# Side-chain edits at a nanobody interface with a gp18 domain protein

## The starting design

The starting design was a nanobody set against a mixed strand-and-loop surface of a Pseudomonas protein containing a cyanophage baseplate Pam3 plug gp18 domain. Every structure and effect on binding reported here came from computation rather than experiment.

Target sequence: MTTKTLSLPSSYSYFTFQSSLGSNAYTFSFRWLTRFSYYVVSLYDSSGTPVFQGRGLHPGMDLLSGLQLGLGRLYLVGEPATVANLGMTNVLTWEY

Starting nanobody: EVQLVESGGGLVQAGGSLRLSCVASGITISDKAMAWYRQPPGNERDWVATIVGSITLYADSVKGRFTVSRDNAKNTLYLQMNSLEPEDTATYYCWDYPYDIWGQGTLVTVSS

A model of the two together, with the target as the first chain:
């Protein structure tokens, strides 16, 4: 089992970036839901096709659960995310 | 079957130190994301510290006073608590990822 972390910016209610999971690049999209007080995450492959959309970002909750992609697990550890603390007292973790 | 067993709690005066241990069985904790949470009397569980790989993360209220570590040979997670304050009084739990696996807790009481 290998564990890697992905850097996330703080202070943005919405942002996107590209990063690889394995040999393939993906576009990550993070959106803060003010009414519910958490981020949702969407992931798109290199063709722009959604892998998943609108999954909640909560500590210990695998964003790849049930998709059977063979990419391992992708989850936040640390403090529950806010716009101010994202990537500071928590870290997005990829376990493969 | 997986078990997490916390120990090392007790009564300590403010300014004192304690080291908590969490012994894991049924899993190997090396490189896993592991955490400490605490539940003050009459309150919800609060996140305290996390270790994942070589990264350690701390709640602001404990940063600089608490240190999380692990001993892979003993399959044990530690929380070194220094400069304890009455506000640190709580039952302390270790937590295995996924968060569905909790220990029974160990009580820490900090008197003024």
């Amino acid at each position: 089992m290998t564990t890697k972390t992905l850097s996330l910016p703080s202070s943005y209610s919405y942002f996107t970036f590209q990063s690889s999971l394995g040999s393939n690049a993906y576009t990550f999209s993070f959106r803060w839901l003010t009414r519910f007080s958490y981020y949702v995450v969407s992931l798109y492959d290199s063709s722009g096709t959604p892998v998943f959309q609108g999954r909640g970002l909560h500590p210990g909750m695998d964003l790849l659960s049930g998709l059977q992609l063979g990419l391992g697990r992708l989850y936040l550890v640390g403090e529950p995310a806010t716009v101010a603390n994202l990537g500071m007292t928590n870290v997005l973790t990829w376990e493969y | 079957e997986v078990q997490l067993v916390e120990s090392g709690g007790g009564l300590v005066q403010a300014g004192g130190s304690l080291r908590l241990s969490c012994v894991a069985s049924g899993i190997t904790i090396s490189d896993k994301a592991m955490a400490w949470y605490r539940q003050p009397p009459g309150n919800e569980r609060d996140w305290v510290a996390t270790i994942v790989g070589s990264i350690t993360l701390y709640a602001d209220s404990v940063k600089g006073r608490f240190t999380v570590s692990r001993d892979n040979a003993k399959n044990t997670l530690y929380l070194q608590m220094n400069s304890l304050e009455p506000e640190d009084t709580a039952t302390y739990y270790c937590w295995d990822y996924p968060y569905d696996i909790w220990g029974q807790g160990t009580l820490v009481t900090v008197s003024s």

Numbering runs sequentially along each chain, not by an antibody scheme. Binder Ala33 in CDR1 and Thr50 and Val52 in CDR2 gathered around target Val77. Framework Trp47 lay against target Gly78, Glu79 and Thr89, while CDR2 Leu57 met target Thr89 and Asn90, and CDR3 Tyr97 rested on target Gly60 and Tyr75. Binder Asp31, Lys32 and Ile55 reached the target's N-terminal Thr3, Met1 and Thr5, respectively.

Each step was compared with the parent sequence, the best design up to that point. Edits were carried forward only where stated.

## The N-terminal strand and the Gly60 loop

Step 1 changed binder lysine 32 to arginine, at a position that leaned on target Met1. The variant scored level with the parent sequence. Arginine kept the contact, and binder Pro98 gained a backbone hydrogen bond to target Arg73 and packing against Glu95. Either long, basic side chain apparently served equally well.

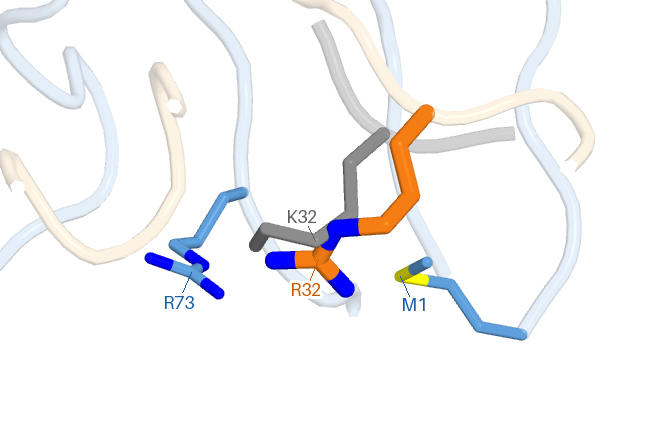
Lysine 32 to arginine near target Met1 and Arg73, with the old side chain gray, the new one orange and target residues blue. These views use one predicted model apiece and draw its polar contacts as dashes; only those that persist from model to model count as bonds in the text.

Step 2 combined binder valine 52 to leucine, glycine 53 to aspartate and aspartate 100 to arginine. Val52 had touched target Val77, while the other two had no consistent contact. By the model, the variant was more likely to bind, and it became the parent sequence. Leu52 shifted to target Thr3, which Asp53 grazed. Arg100 hydrogen-bonded to the backbone of target Pro59 and lay along Gly60 and Met61. Binder Thr50 gained target Gly78, while the Asp31 hydrogen bond to target Thr3 and the Leu57 contact with target Asn90 disappeared. Longer side chains may have helped, but this step could not apportion credit.

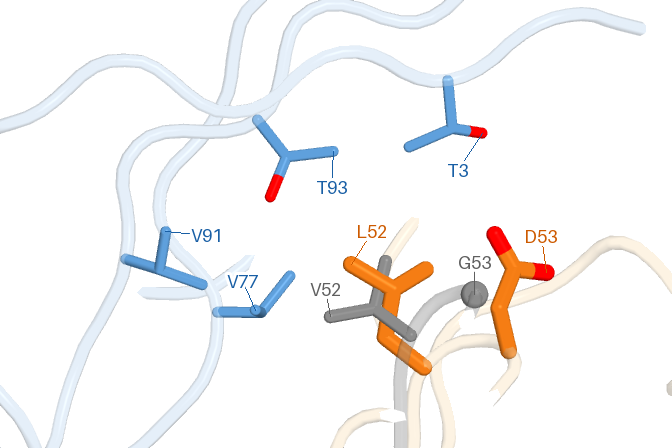
Valine 52 to leucine and glycine 53 to aspartate, with target Thr3, Val77, Val91 and Thr93.

Step 3 changed binder tyrosine 97 to lysine. The tyrosine had covered target Pro59, Gly60 and Val77 and hydrogen-bonded to the Gly78 backbone. The variant scored far below the parent sequence, and could not be placed reliably on the target. A flexible, charged chain was probably a poor substitute for a flat ring on this largely nonpolar patch.

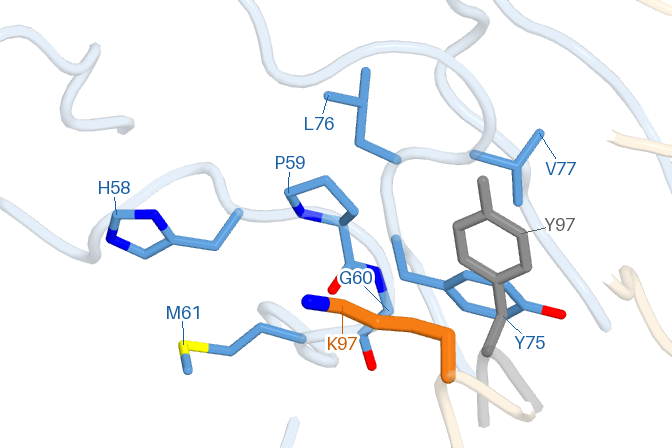
Tyrosine 97 to lysine, laid onto the parent's pose beside target Pro59, Gly60, Tyr75 and Val77.

Step 4 changed binder proline 98 to arginine, where the proline had only brushed target Gly60, Arg73 and Tyr75. Predicted binding was essentially unchanged. Arg98 formed a salt bridge with target Glu95, and both packed against Arg73 and bonded to it through the backbone. Repulsion between the two arginines may have offset these gains.

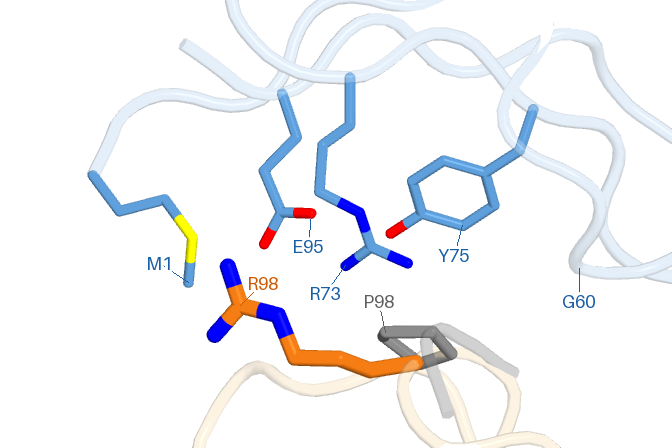
Proline 98 to arginine, with target Arg73, Tyr75 and Glu95.

## The surface around Val77

Step 5 changed binder alanine 33 to proline, in CDR1 against target Val77. This design scored above the parent sequence and replaced it. Pro33 touched both Tyr75 and Val77 of the target, although binder Thr50 lost target Val77 and Leu52 lost target Thr3. The ring plausibly added nonpolar surface while stiffening the loop.

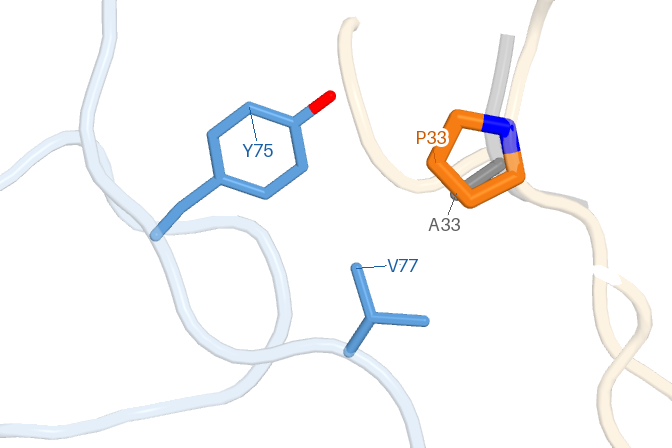
Alanine 33 to proline beside target Tyr75 and Val77.

Step 6 returned binder leucine 52 to valine. The leucine by then sat on target Val77. The reversion made binding less likely in the model. Valine still reached Val77, and several starting contacts returned, including the Asp31 hydrogen bond to target Thr3, but binder Trp47 lost target Pro80. Leucine's extra length may have seated the binder better, though the contacts gave no clear explanation.

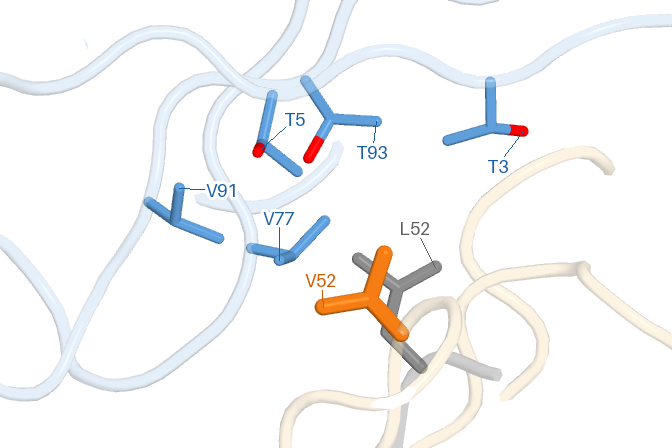
Leucine 52 to valine, with target Thr3, Thr5, Val77, Val91 and Thr93.

Step 7 changed binder leucine 57 to glycine, removing a side chain that rested on target Thr89. The score fell far below that of the parent sequence, and no dependable binding arrangement emerged. Glycine presumably left this edge uncovered and may also have loosened CDR2.

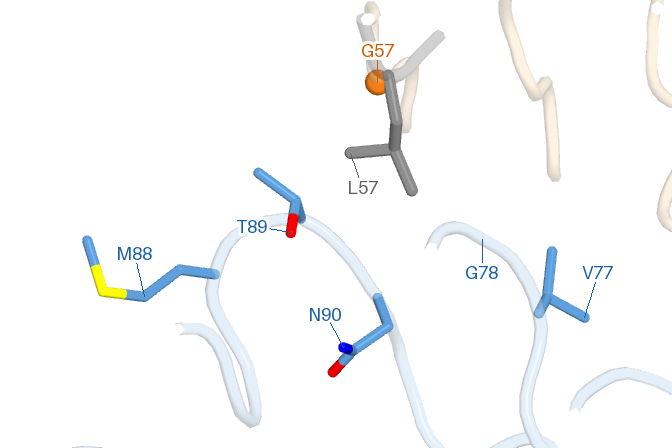
Leucine 57 to glycine near target Val77, Gly78, Met88, Thr89 and Asn90.

## The patch between Pro59 and Gly78

Step 8 combined binder tyrosine 97 to leucine, proline 98 to tryptophan and arginine 100 to lysine. Tyr97 had spanned target Pro59, Gly60, Tyr75 and Val77 and bonded to the Gly78 backbone. Pro98 had grazed target Arg73 and Tyr75, and Arg100 had engaged target Pro59 through Met61. The variant was far less likely to bind, by the model, and its position was uncertain. Loss of the tyrosine was a plausible cause, but the other edits could also have contributed.

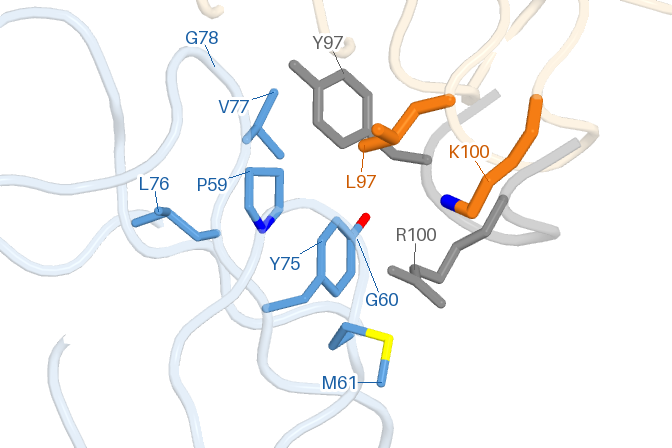
Tyrosine 97 to leucine and arginine 100 to lysine, with target Pro59, Gly60, Met61, Tyr75 and Gly78.

Step 9 changed binder tyrosine 97 to tryptophan, placing a different aromatic on the same patch beside target Gly78. It scored far below the parent sequence, with no reliable model of the complex. Aromatic character alone seemed insufficient: the larger indole may have fitted poorly, and it lacked tyrosine's hydroxyl.

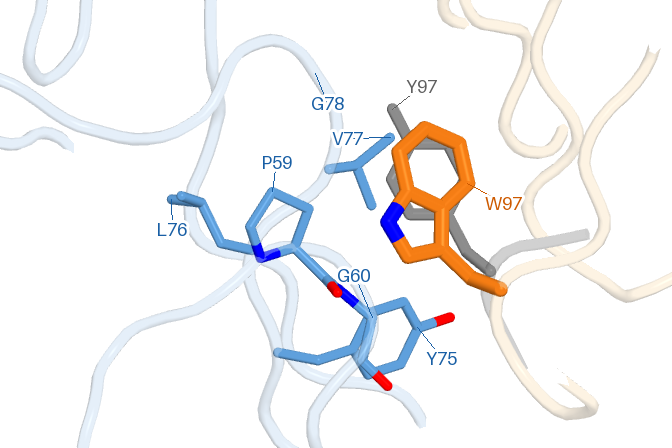
Tyrosine 97 to tryptophan, with target Pro59, Gly60, Tyr75, Val77 and Gly78.

Step 10 combined binder aspartate 31 to serine, tyrosine 58 to isoleucine and tyrosine 97 to phenylalanine. Asp31 and Tyr58 had only skimmed target Met1 and Thr89, respectively, whereas Tyr97 held its packing and its bond to target Gly78. Modelled binding became far less likely, and the nanobody found no convincing placement. Phenylalanine retained the ring without the hydroxyl, which suggested that the hydrogen bond mattered, although the accompanying edits prevented a firm attribution.

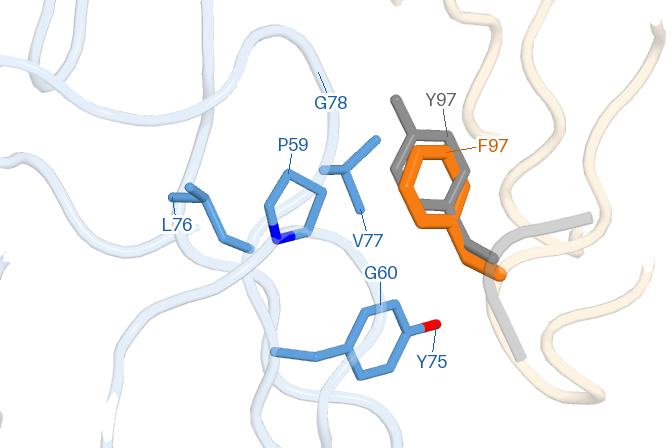
Tyrosine 97 to phenylalanine, with target Pro59, Gly60, Tyr75, Val77 and Gly78.

## The Gly78 contact and the flanks of the interface

Step 11 changed binder threonine 50 to isoleucine, at a CDR2 position facing target Gly78. The variant scored far below the parent sequence and could not be positioned with confidence. Isoleucine kept threonine's branching but was larger and wholly nonpolar, perhaps unsuitable so close to the target backbone.

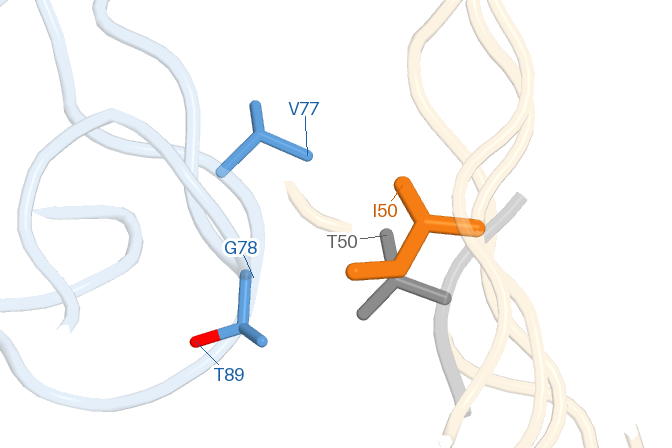
Threonine 50 to isoleucine beside target Val77, Gly78 and Thr89.

Step 12 changed binder arginine 100 to lysine on its own. The arginine had bonded to the backbone of target Pro59 and packed along Gly60 and Met61. The model rated the variant less likely to bind. Lysine lost the bond and only grazed those two residues, while binder Thr50 and Leu57 regained target Val77 and Asn90, respectively. Arginine's reach and flat guanidinium group therefore seemed to matter beyond its charge.

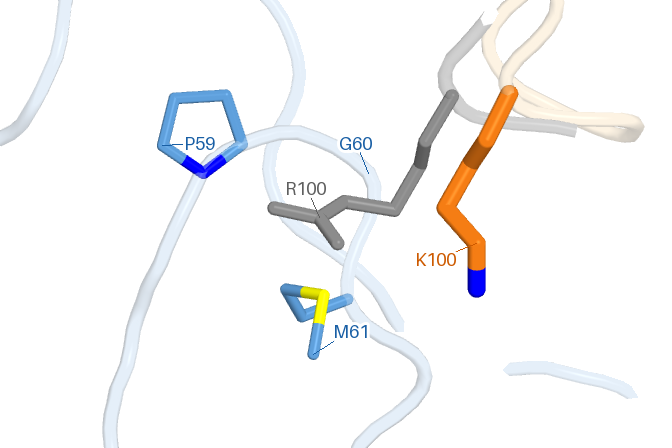
Arginine 100 to lysine, with target Pro59, Gly60 and Met61.

Step 13 revisited binder proline 98 to arginine, now with Pro33 present. Pro98 had been in light contact with target Arg73 and Tyr75. The variant scored above the parent sequence and was carried forward. Arg98 again made a salt bridge with target Glu95, and now packed against it rather than Arg73, although that like charge remained close. Because Pro33 was the only sequence difference from step 4, it may have shifted the balance toward the acidic partner.

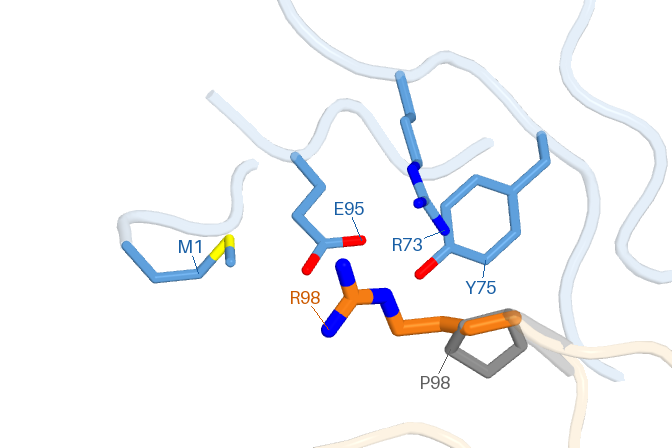
Proline 98 to arginine, with target Met1, Arg73, Tyr75 and Glu95.

Step 14 combined binder threonine 50 to serine, isoleucine 55 to threonine and arginine 100 to lysine. Thr50 had rested on target Gly78, Ile55 had grazed target Thr5, and Arg100 had held the Pro59 loop of the target. Together the edits scored below the parent sequence. Ser50 only brushed target Val77 and Gly78, Thr55 made no lasting contact, and Lys100 bonded to the target Gly60 backbone and touched Met61. Binder Leu52 and Leu57 gained target Thr93 and Val77, respectively, but Arg98 lost its packing on target Glu95. The lysine may have accounted for the decline, as in step 12, leaving the other edits unresolved.

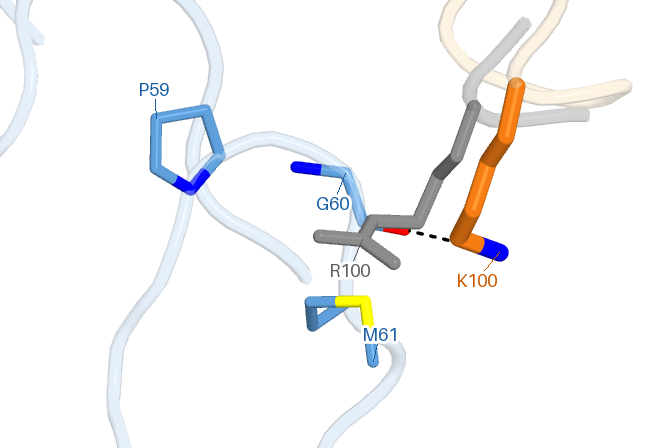
Arginine 100 to lysine as modelled in step 14, with target Pro59, Gly60 and Met61.

Step 15 changed binder threonine 50 to leucine, again opposite target Gly78. By the model, binding was far less likely. Leu50 touched target Val77 and Gly78, and binder Arg100 gained a bond to the target Gly60 backbone. However, Trp47, Leu52 and Arg100 lost their packing on target Pro80, Val77 and Met61, respectively. As with isoleucine, extra bulk appeared costly, perhaps because it pushed neighboring residues off the surface.

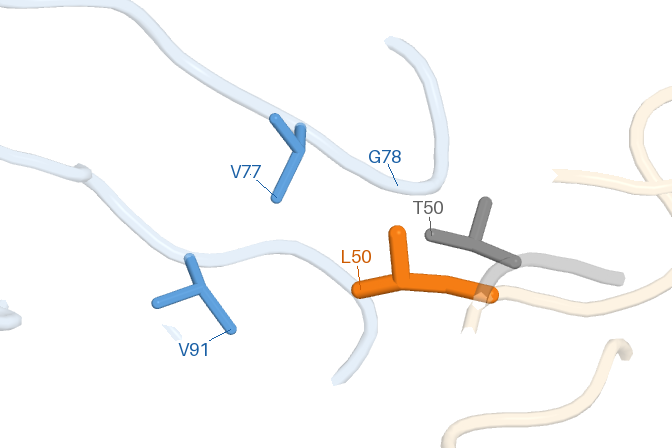
Threonine 50 to leucine, with target Val77, Gly78 and Val91.

Step 16 changed binder tryptophan 95 to methionine, at a CDR3 position in marginal contact with target Pro59. The variant scored below the parent sequence. Met95 had no consistent target contact, and binder Thr50 replaced Leu52 on target Val77. So small a direct loss explained little; the tryptophan may have supported the shape of CDR3.

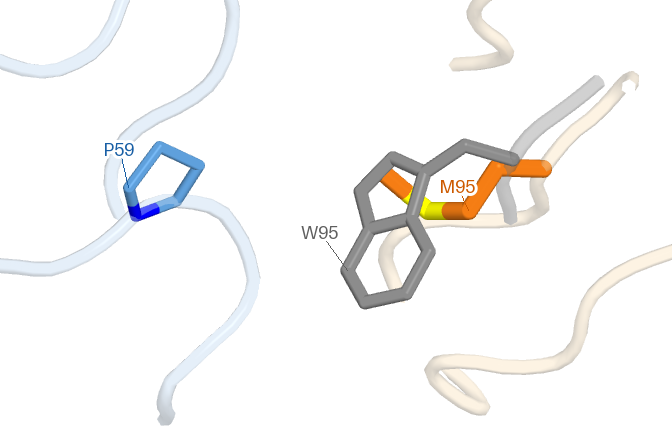
Tryptophan 95 to methionine near target Pro59.

Step 17 changed binder leucine 57 to aspartate. The leucine had lightly touched target Val77, Gly78, Met88, Thr89 and Asn90. Predicted binding was far less likely, and no trustworthy pose was obtained. Together with the glycine result, this suggested that the site needed nonpolar cover, which a short, charged side chain could not supply.

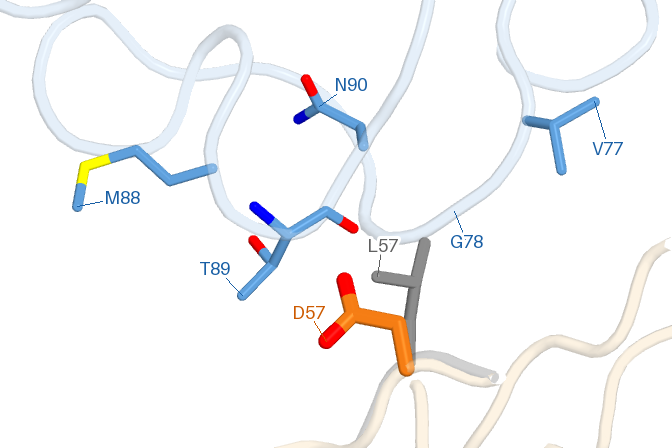
Leucine 57 to aspartate, laid onto the parent's pose near target Val77, Gly78, Met88, Thr89 and Asn90.

## The interface as a whole

The best design came from step 13. It carried Pro33, Leu52, Asp53, Arg98 and Arg100, scored far above the starting design and had a confidently predicted interface.

Final nanobody: EVQLVESGGGLVQAGGSLRLSCVASGITISDKPMAWYRQPPGNERDWVATILDSITLYADSVKGRFTVSRDNAKNTLYLQMNSLEPEDTATYYCWDYRYRIWGQGTLVTVSS

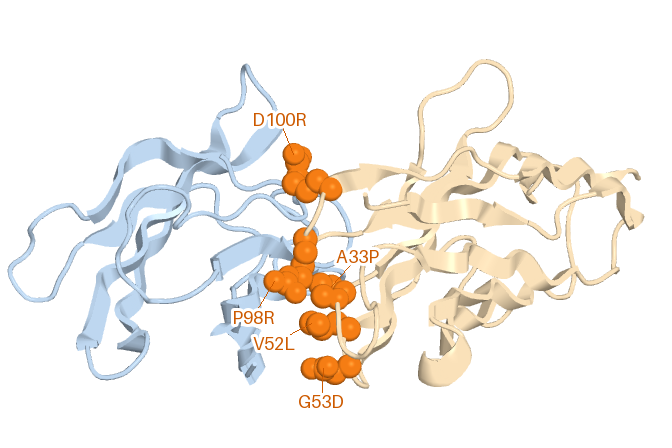
The whole final complex, with the target pale blue, the binder pale orange and side chains that differ from the start as orange spheres.

The predictions favored a closely fitted core over target Tyr75, Val77 and Gly78. It comprised binder Tyr97, with its ring and its hydrogen bond to the target backbone, a compact threonine at 50, proline at 33 and leucine rather than valine at 52. Binder Trp47 covered the adjoining loop but was never varied, and the contribution of Asp53 was not isolated.

At the edges, the predictions favored binder Leu57 near target Thr89, Arg100 along target Pro59 to Met61 and, with Pro33 present, Arg98 paired with target Glu95. They disfavored every tested variant lacking Tyr97, larger hydrophobic residues at 50, glycine or aspartate at 57, lysine at 100 and methionine in place of Trp95.